# Designing a minibinder against a PilZ domain-containing protein

The target is a PilZ domain-containing protein from Nitrospirota.

Target sequence: MEQLDSKRFRAHLPVAFARDGYSGEARGVVYNLSIEGCKVTSNTRVDLGTYLSLRLYLPGSPAPVEVRLAAVRWTMEWDFSVTFLHMQSEEIQRLNRYLAALETAHAVR

Starting binder sequence: MEYNYRSQKRFARRIAKLLQEQLKDNKKFQKLLKKLEKVLKKLSKSKKEDQGKYSEEAWKIIYEMIAVANQ

In silico complex, binder last:
């Protein structure tokens, strides 16, 4: 099966995110995921060009994957996408492992 | 804390649409959809002081729907 770099997967993950300049966390759901970023729907809007931190809650894992810095690349209504700019290597490895599991399963998303 | 009912209703519909393609015949998902609609109705009729409570109930149901999708 052919694979491309930066492959995106359908996913359904809870996410918490903090916007630069706000004191609280907002919540959303990741519906598309890659090693480079994700697409989120939320009841909280974000502005294009805003920086966020994110915590991604993977199934079966009690600790979220931490994204220390991400940039909002596009928005549409309550949806937005981010590019991950800074993650610790342990978190990158955790995310890669999850994505590899998704790819191998070829299961219903 | 103040919650916007219109944005919560739109978000809930968006989540339901995202999951329904995968789970349209799943009985547990359908029960959760009915439960979510009931909570959103309570939210639409609630006073400001109660909106946080119903919004959190809605999120709990959304998380349960997501858990069904990941099984």

Every structure and every effect on binding described here is computed rather than measured.

## Trial 1: Leu18 to Tyr

What happens when Leu18, in the binder's first helix, becomes tyrosine?

Result: The design ranks far worse, and the starting sequence remains the baseline. Leucine rests against target Tyr31, whereas tyrosine lies against target His12 instead. Nearby, binder Arg10 loses its packing with target Trp78. New hydrogen bonds form elsewhere, but they apparently cannot make up for a bulky ring that leaves the Tyr31 surface.

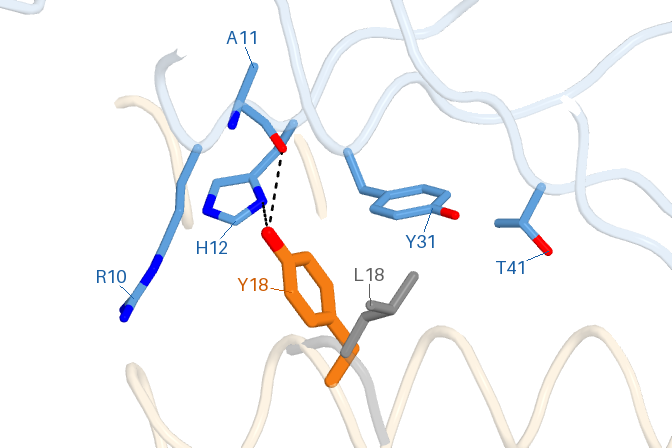
Leu18 to Tyr, with the old side chain in gray, the new one in orange, and target Arg10, Ala11, His12, Tyr31 and Thr41 in blue. Here and below, any dashes link polar atoms that lie close in one sampled model; the description keeps to bonds found in a majority of the models.

## Trial 2: Trp59 to Gln

How does the binder fare with glutamine in place of Trp59, in its third helix?

Result: It is a much poorer predicted binder, so the baseline stands. Tryptophan covers target Arg27, Gly28 and Asn43, while glutamine cannot be placed reliably. A flexible polar side chain is probably a poor substitute for a flat ring on this patch.

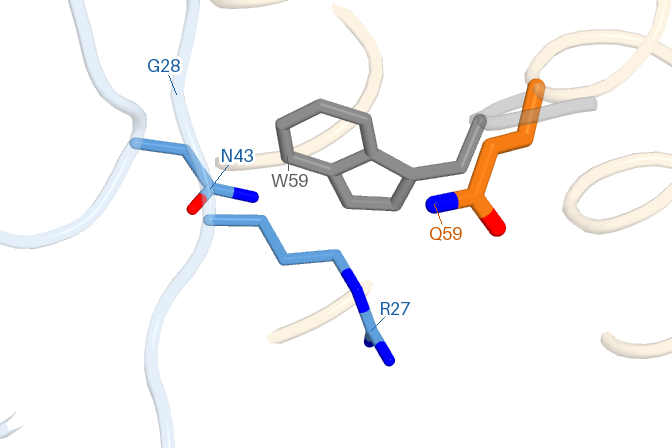
Trp59 to Gln, shown with target Arg27, Gly28 and Asn43.

## Trial 3: Leu18 to Met

What does methionine do in place of binder Leu18?

Result: This design ranks better and becomes the baseline. Methionine keeps leucine's contact with target Tyr31, and binder Tyr63 gains a hydrogen bond to the backbone of target Gly28. An unbranched, flexible hydrophobic chain may fit against Tyr31 more easily than either leucine or a rigid ring.

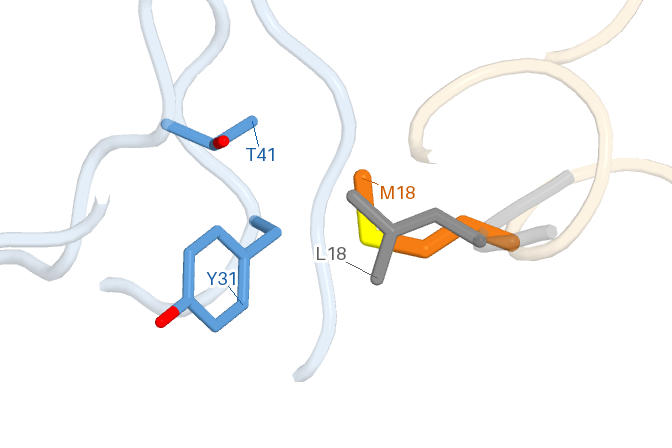
Leu18 to Met, beside target Tyr31 and Thr41.

## Trial 4: Trp59 to Ser

What follows from putting serine at binder position 59?

Result: The replacement is predicted to be very damaging and is dropped. The model gives no trustworthy position for serine, so its contacts are unknown. It is presumably far too small to cover target Arg27, Gly28 and Asn43 as the tryptophan ring does.

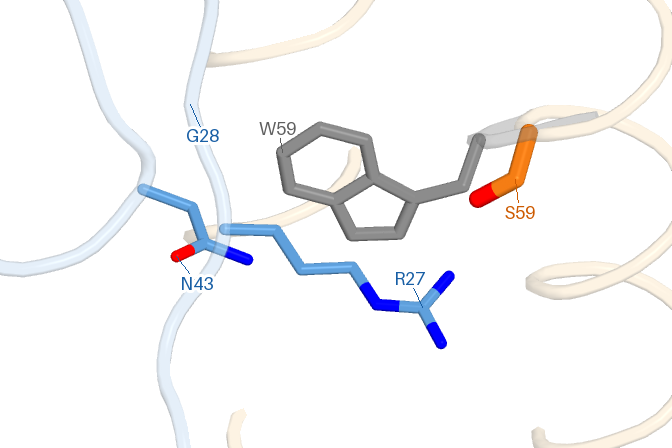
Trp59 to Ser, with target Arg27, Gly28 and Asn43.

## Trial 5: Gln22 to His

How does histidine compare with Gln22 in the binder's first helix?

Result: The variant is predicted to bind much more weakly, and glutamine stays. Gln22 only grazes target His12, and histidine makes no lasting contact with the target. Binder Phe11 and Arg14 even gain interactions, so the contacts do not explain so large a drop.

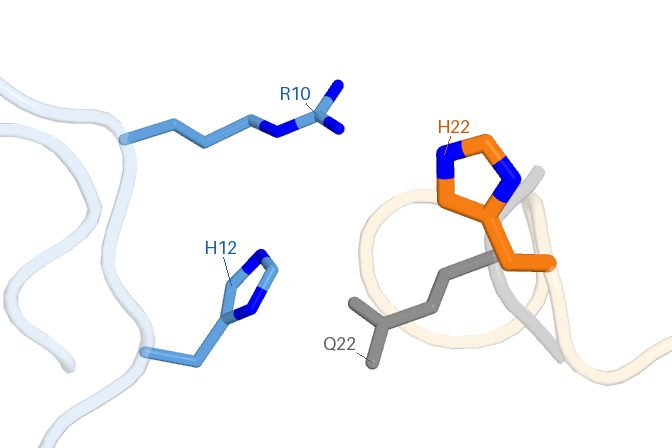
Gln22 to His, near target Arg10 and His12.

## Trial 6: Tyr63 to Met

What is the effect of exchanging Tyr63, in the binder's third helix, for methionine?

Result: The design ranks worse and is set aside. Tyrosine sits against target Pro14 and hydrogen-bonds to the backbone of target Gly28. Methionine has no hydroxyl for that bond and only brushes Pro14. Binder Trp59 also trades target Gly28 and Asn43 for Pro14, suggesting that the tyrosine helps position its neighbour.

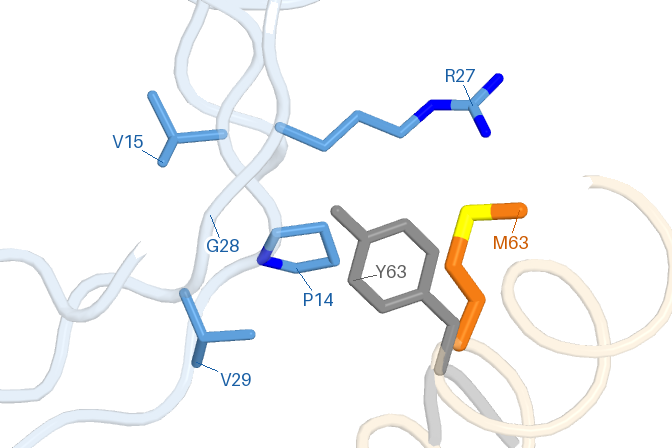
Tyr63 to Met, with target Pro14, Val15, Arg27, Gly28 and Val29.

## Trial 7: Trp59 to Phe

How does phenylalanine perform in place of binder Trp59?

Result: The variant is a better predicted binder, and Phe59 joins Met18 in the baseline. The smaller ring still lies against target Arg27 and Asn43. It gives up target Gly28, which binder Phe11 now covers. Phenylalanine seems to preserve the useful aromatic face while leaving room for the neighbouring ring.

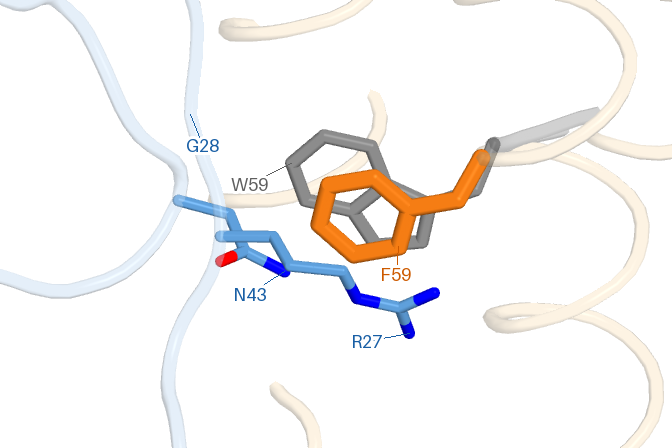
Trp59 to Phe, beside target Arg27, Gly28 and Asn43.

## Trial 8: Lys28 to Glu

What happens when glutamate reverses the charge of Lys28, in the binder's second helix?

Result: The ranking is about the same, and the baseline keeps lysine. Neither side chain has a persistent contact with the target, which is probably why the charge matters so little here.

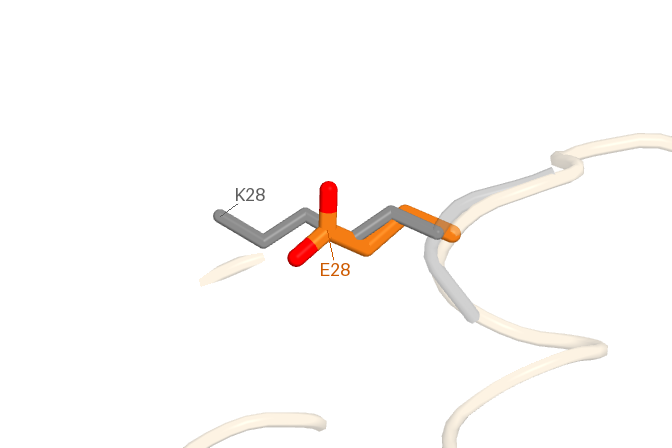
Lys28 to Glu, with no target residue close enough to be drawn.

## Trial 9: Gln22 to Asn

What comes of shortening binder Gln22 to asparagine?

Result: The design ranks far worse, leaving the baseline unchanged. Asparagine carries the same amide on a shorter chain and loses glutamine's light touch on target His12. Reach may matter, although such a faint contact hardly accounts for the size of the loss.

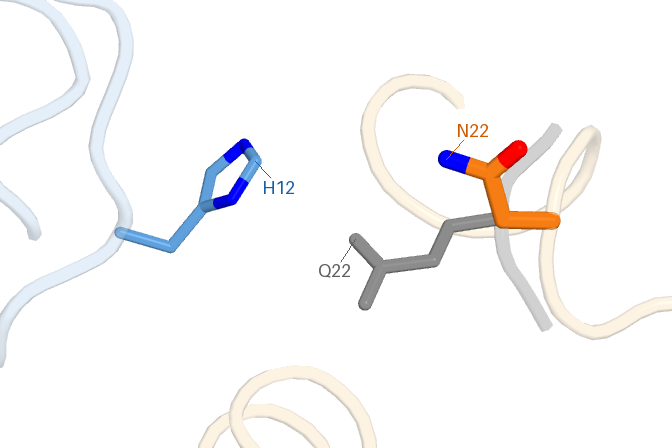
Gln22 to Asn, shown with target His12.

## Trial 10: Arg14 to Ser

How does the design respond when Arg14, in the binder's first helix, becomes serine?

Result: It is predicted to bind far more weakly, so arginine is retained. Arg14 lies along target Thr41 and forms a salt bridge with target Asp79. Serine, short and uncharged, scarcely reaches Thr41 and cannot form the bridge. Losing both the packing and the charge pairing is the likely cause.

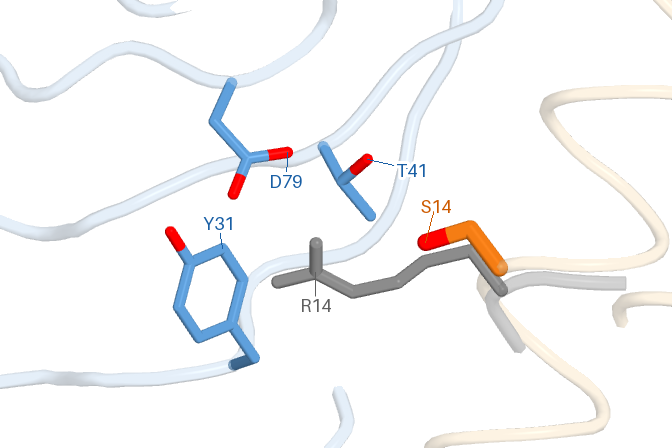
Arg14 to Ser, with target Tyr31, Thr41 and Asp79.

## Trial 11: Gln22 to Glu

What does glutamate do at binder position 22?

Result: It makes a poorer predicted binder and is not carried forward. Glutamate forms a hydrogen bond with target His12, which glutamine only skims, so the contacts alone would suggest a gain. Keeping glutamine's length may explain why it fares less badly than histidine or asparagine, while the added charge may carry a cost.

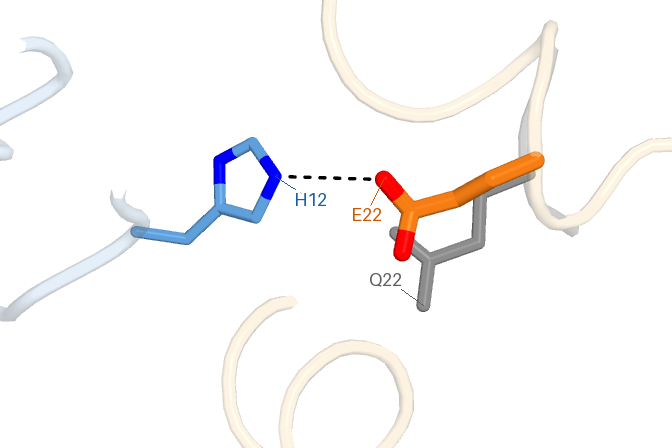
Gln22 to Glu, beside target His12.

## Trial 12: Ser7 to Gly

What changes when Ser7, in the binder's first helix, becomes glycine?

Result: The replacement is predicted to be tolerated, with no clear gain, and the baseline keeps serine. Ser7 hydrogen-bonds to the backbone of target Asn43 and nestles against that residue and target Trp78. Glycine makes only glancing contact with them, so the serine's interactions appear to contribute little overall.

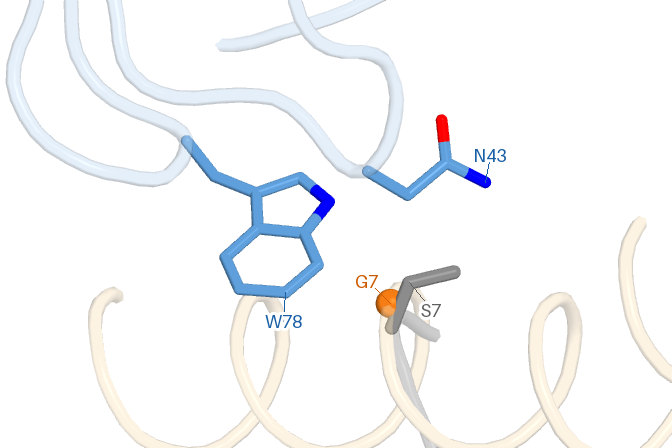
Ser7 to Gly, near target Asn43 and Trp78.

## Trial 13: Ile15 to Val

How does valine compare with Ile15 in the binder's first helix?

Result: The variant is predicted to bind more tightly, and Val15 enters the baseline alongside Met18 and Phe59. Both side chains press against target Val29, while binder Arg10 loses a salt bridge with target Glu77. The contacts offer no clear reason for the gain, though the smaller hydrophobic group may fit more comfortably.

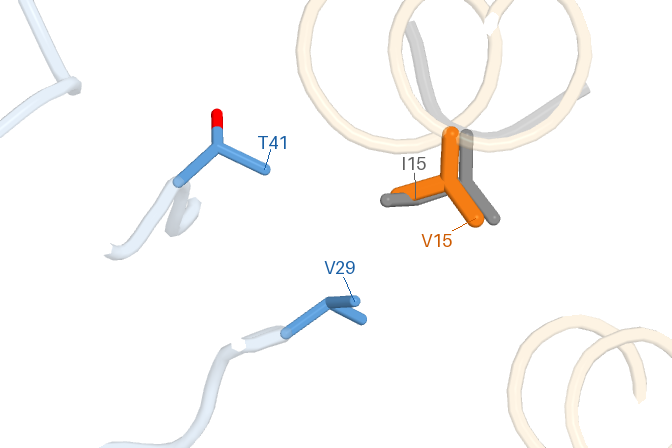
Ile15 to Val, with target Val29 and Thr41.

## Trial 14: Val15 to Tyr

What happens if binder Val15 is then exchanged for tyrosine?

Result: The design ranks much worse, and valine stays. Valine meets target Val29, but the placement of tyrosine is too uncertain to describe. If this site is as snug as the preference for valine over isoleucine implies, a large ring would probably crowd it.

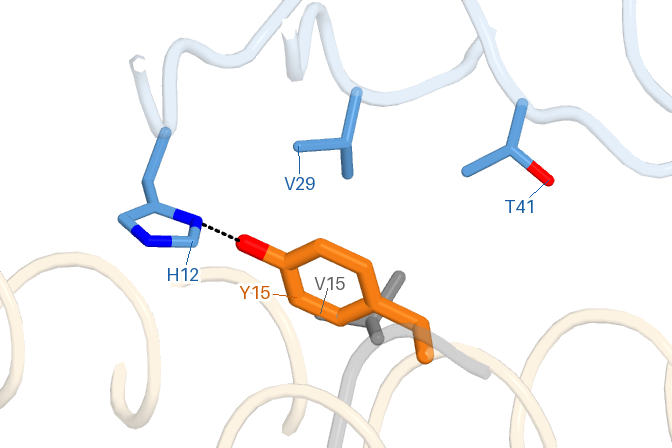
Val15 to Tyr, shown with target His12, Val29 and Thr41.

## Trial 15: Ser46 to Ala

What is the effect of alanine in place of Ser46, in a loop of the binder?

Result: Predicted binding is essentially unchanged, and the baseline stays as it is. Neither residue engages the target steadily. The salt bridge between binder Arg10 and target Glu77 reappears without evident benefit, which suggests that it is of minor importance.

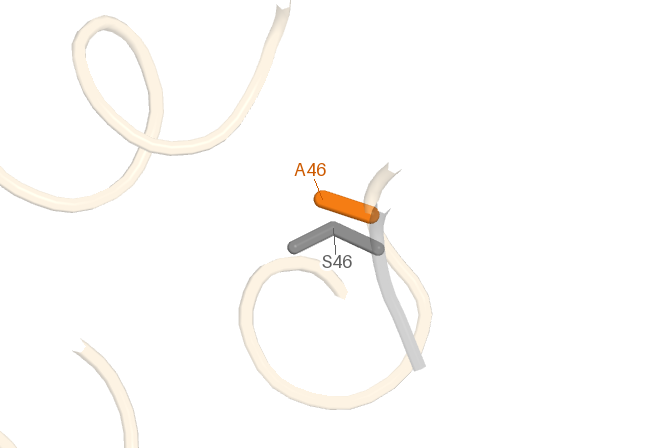
Ser46 to Ala, with no target residue near enough to show.

## Trial 16: Phe59 to Ile

How does isoleucine perform in place of binder Phe59?

Result: This is a far poorer predicted binder, so phenylalanine remains. Isoleucine keeps the contact with target Arg27 but misses target Asn43, and binder Ser7 also stops packing against Asn43. Taken with the glutamine and serine trials, this suggests that the site needs an aromatic ring and that hydrophobicity alone is insufficient.

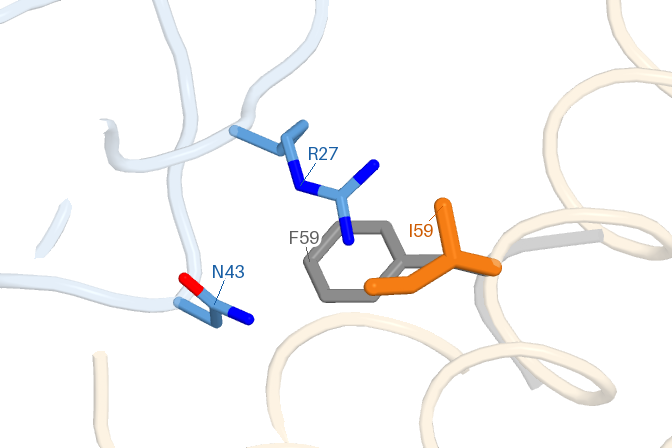
Phe59 to Ile, beside target Arg27 and Asn43.

## Trial 17: Tyr63 to Leu

What follows when binder Tyr63 becomes leucine?

Result: The replacement is predicted to be strongly damaging and is discarded. Leucine still meets target Pro14, but lacks tyrosine's contact with target Arg27 and its hydrogen bond to the backbone of target Gly28. Binder Ser7 and Phe59 also lose their packing with target Asn43. As with methionine, removing the ring and hydroxyl seems to unsettle the surrounding interface.

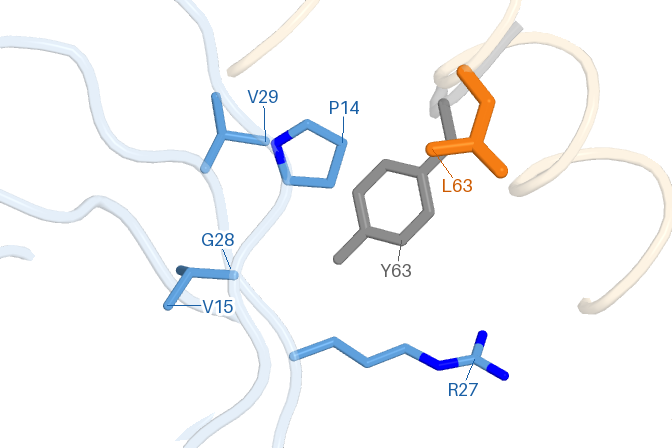
Tyr63 to Leu, with target Pro14, Val15, Arg27, Gly28 and Val29.

## The final design

The best design overall carries Ile15 to Val, Leu18 to Met and Trp59 to Phe. It ranks far better than the starting binder, and its interface is predicted with confidence.

Final binder sequence: MEYNYRSQKRFARRVAKMLQEQLKDNKKFQKLLKKLEKVLKKLSKSKKEDQGKYSEEAFKIIYEMIAVANQ

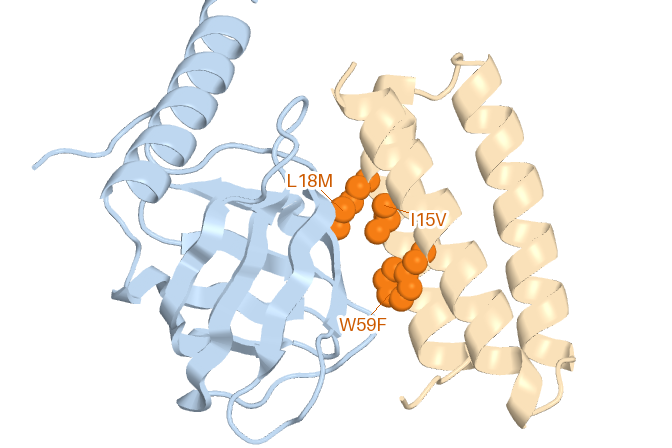
The whole final complex, with the target in pale blue, the binder in pale orange, and the side chains that differ from the start as orange spheres.

## What does this target want from a binder?

The predictions favor an interface carried by the binder's first and third helices. On the first, they favor a small hydrophobic residue at position 15 against target Val29, and a flexible methionine at 18 against target His12, Tyr31 and Thr41. Position 14 appears to need a long, positive side chain that reaches target Asp79. Glutamine is the best residue tried at 22, for reasons the contacts leave unclear.

On the third helix, the predictions favor aromatic rings. Phenylalanine does best at position 59, over target Arg27 and Asn43. Tyrosine does best at 63, where it combines packing on target Pro14 and Arg27 with a hydrogen bond to the backbone of target Gly28.

Several untested binder residues complete the modelled interface. Phe11 and Ile66 provide hydrophobic packing around target Val29, and Glu56 pairs with target Arg27. Binder Gln8, Arg10 and Asn70 supply hydrogen bonds.

The predictions are largely indifferent to the replacements tried at binder positions 7, 28 and 46. They argue against a bulky tyrosine at 15 or 18, a short uncharged residue at 14, histidine, asparagine or glutamate at 22, and giving up the aromatic ring at 59 or 63.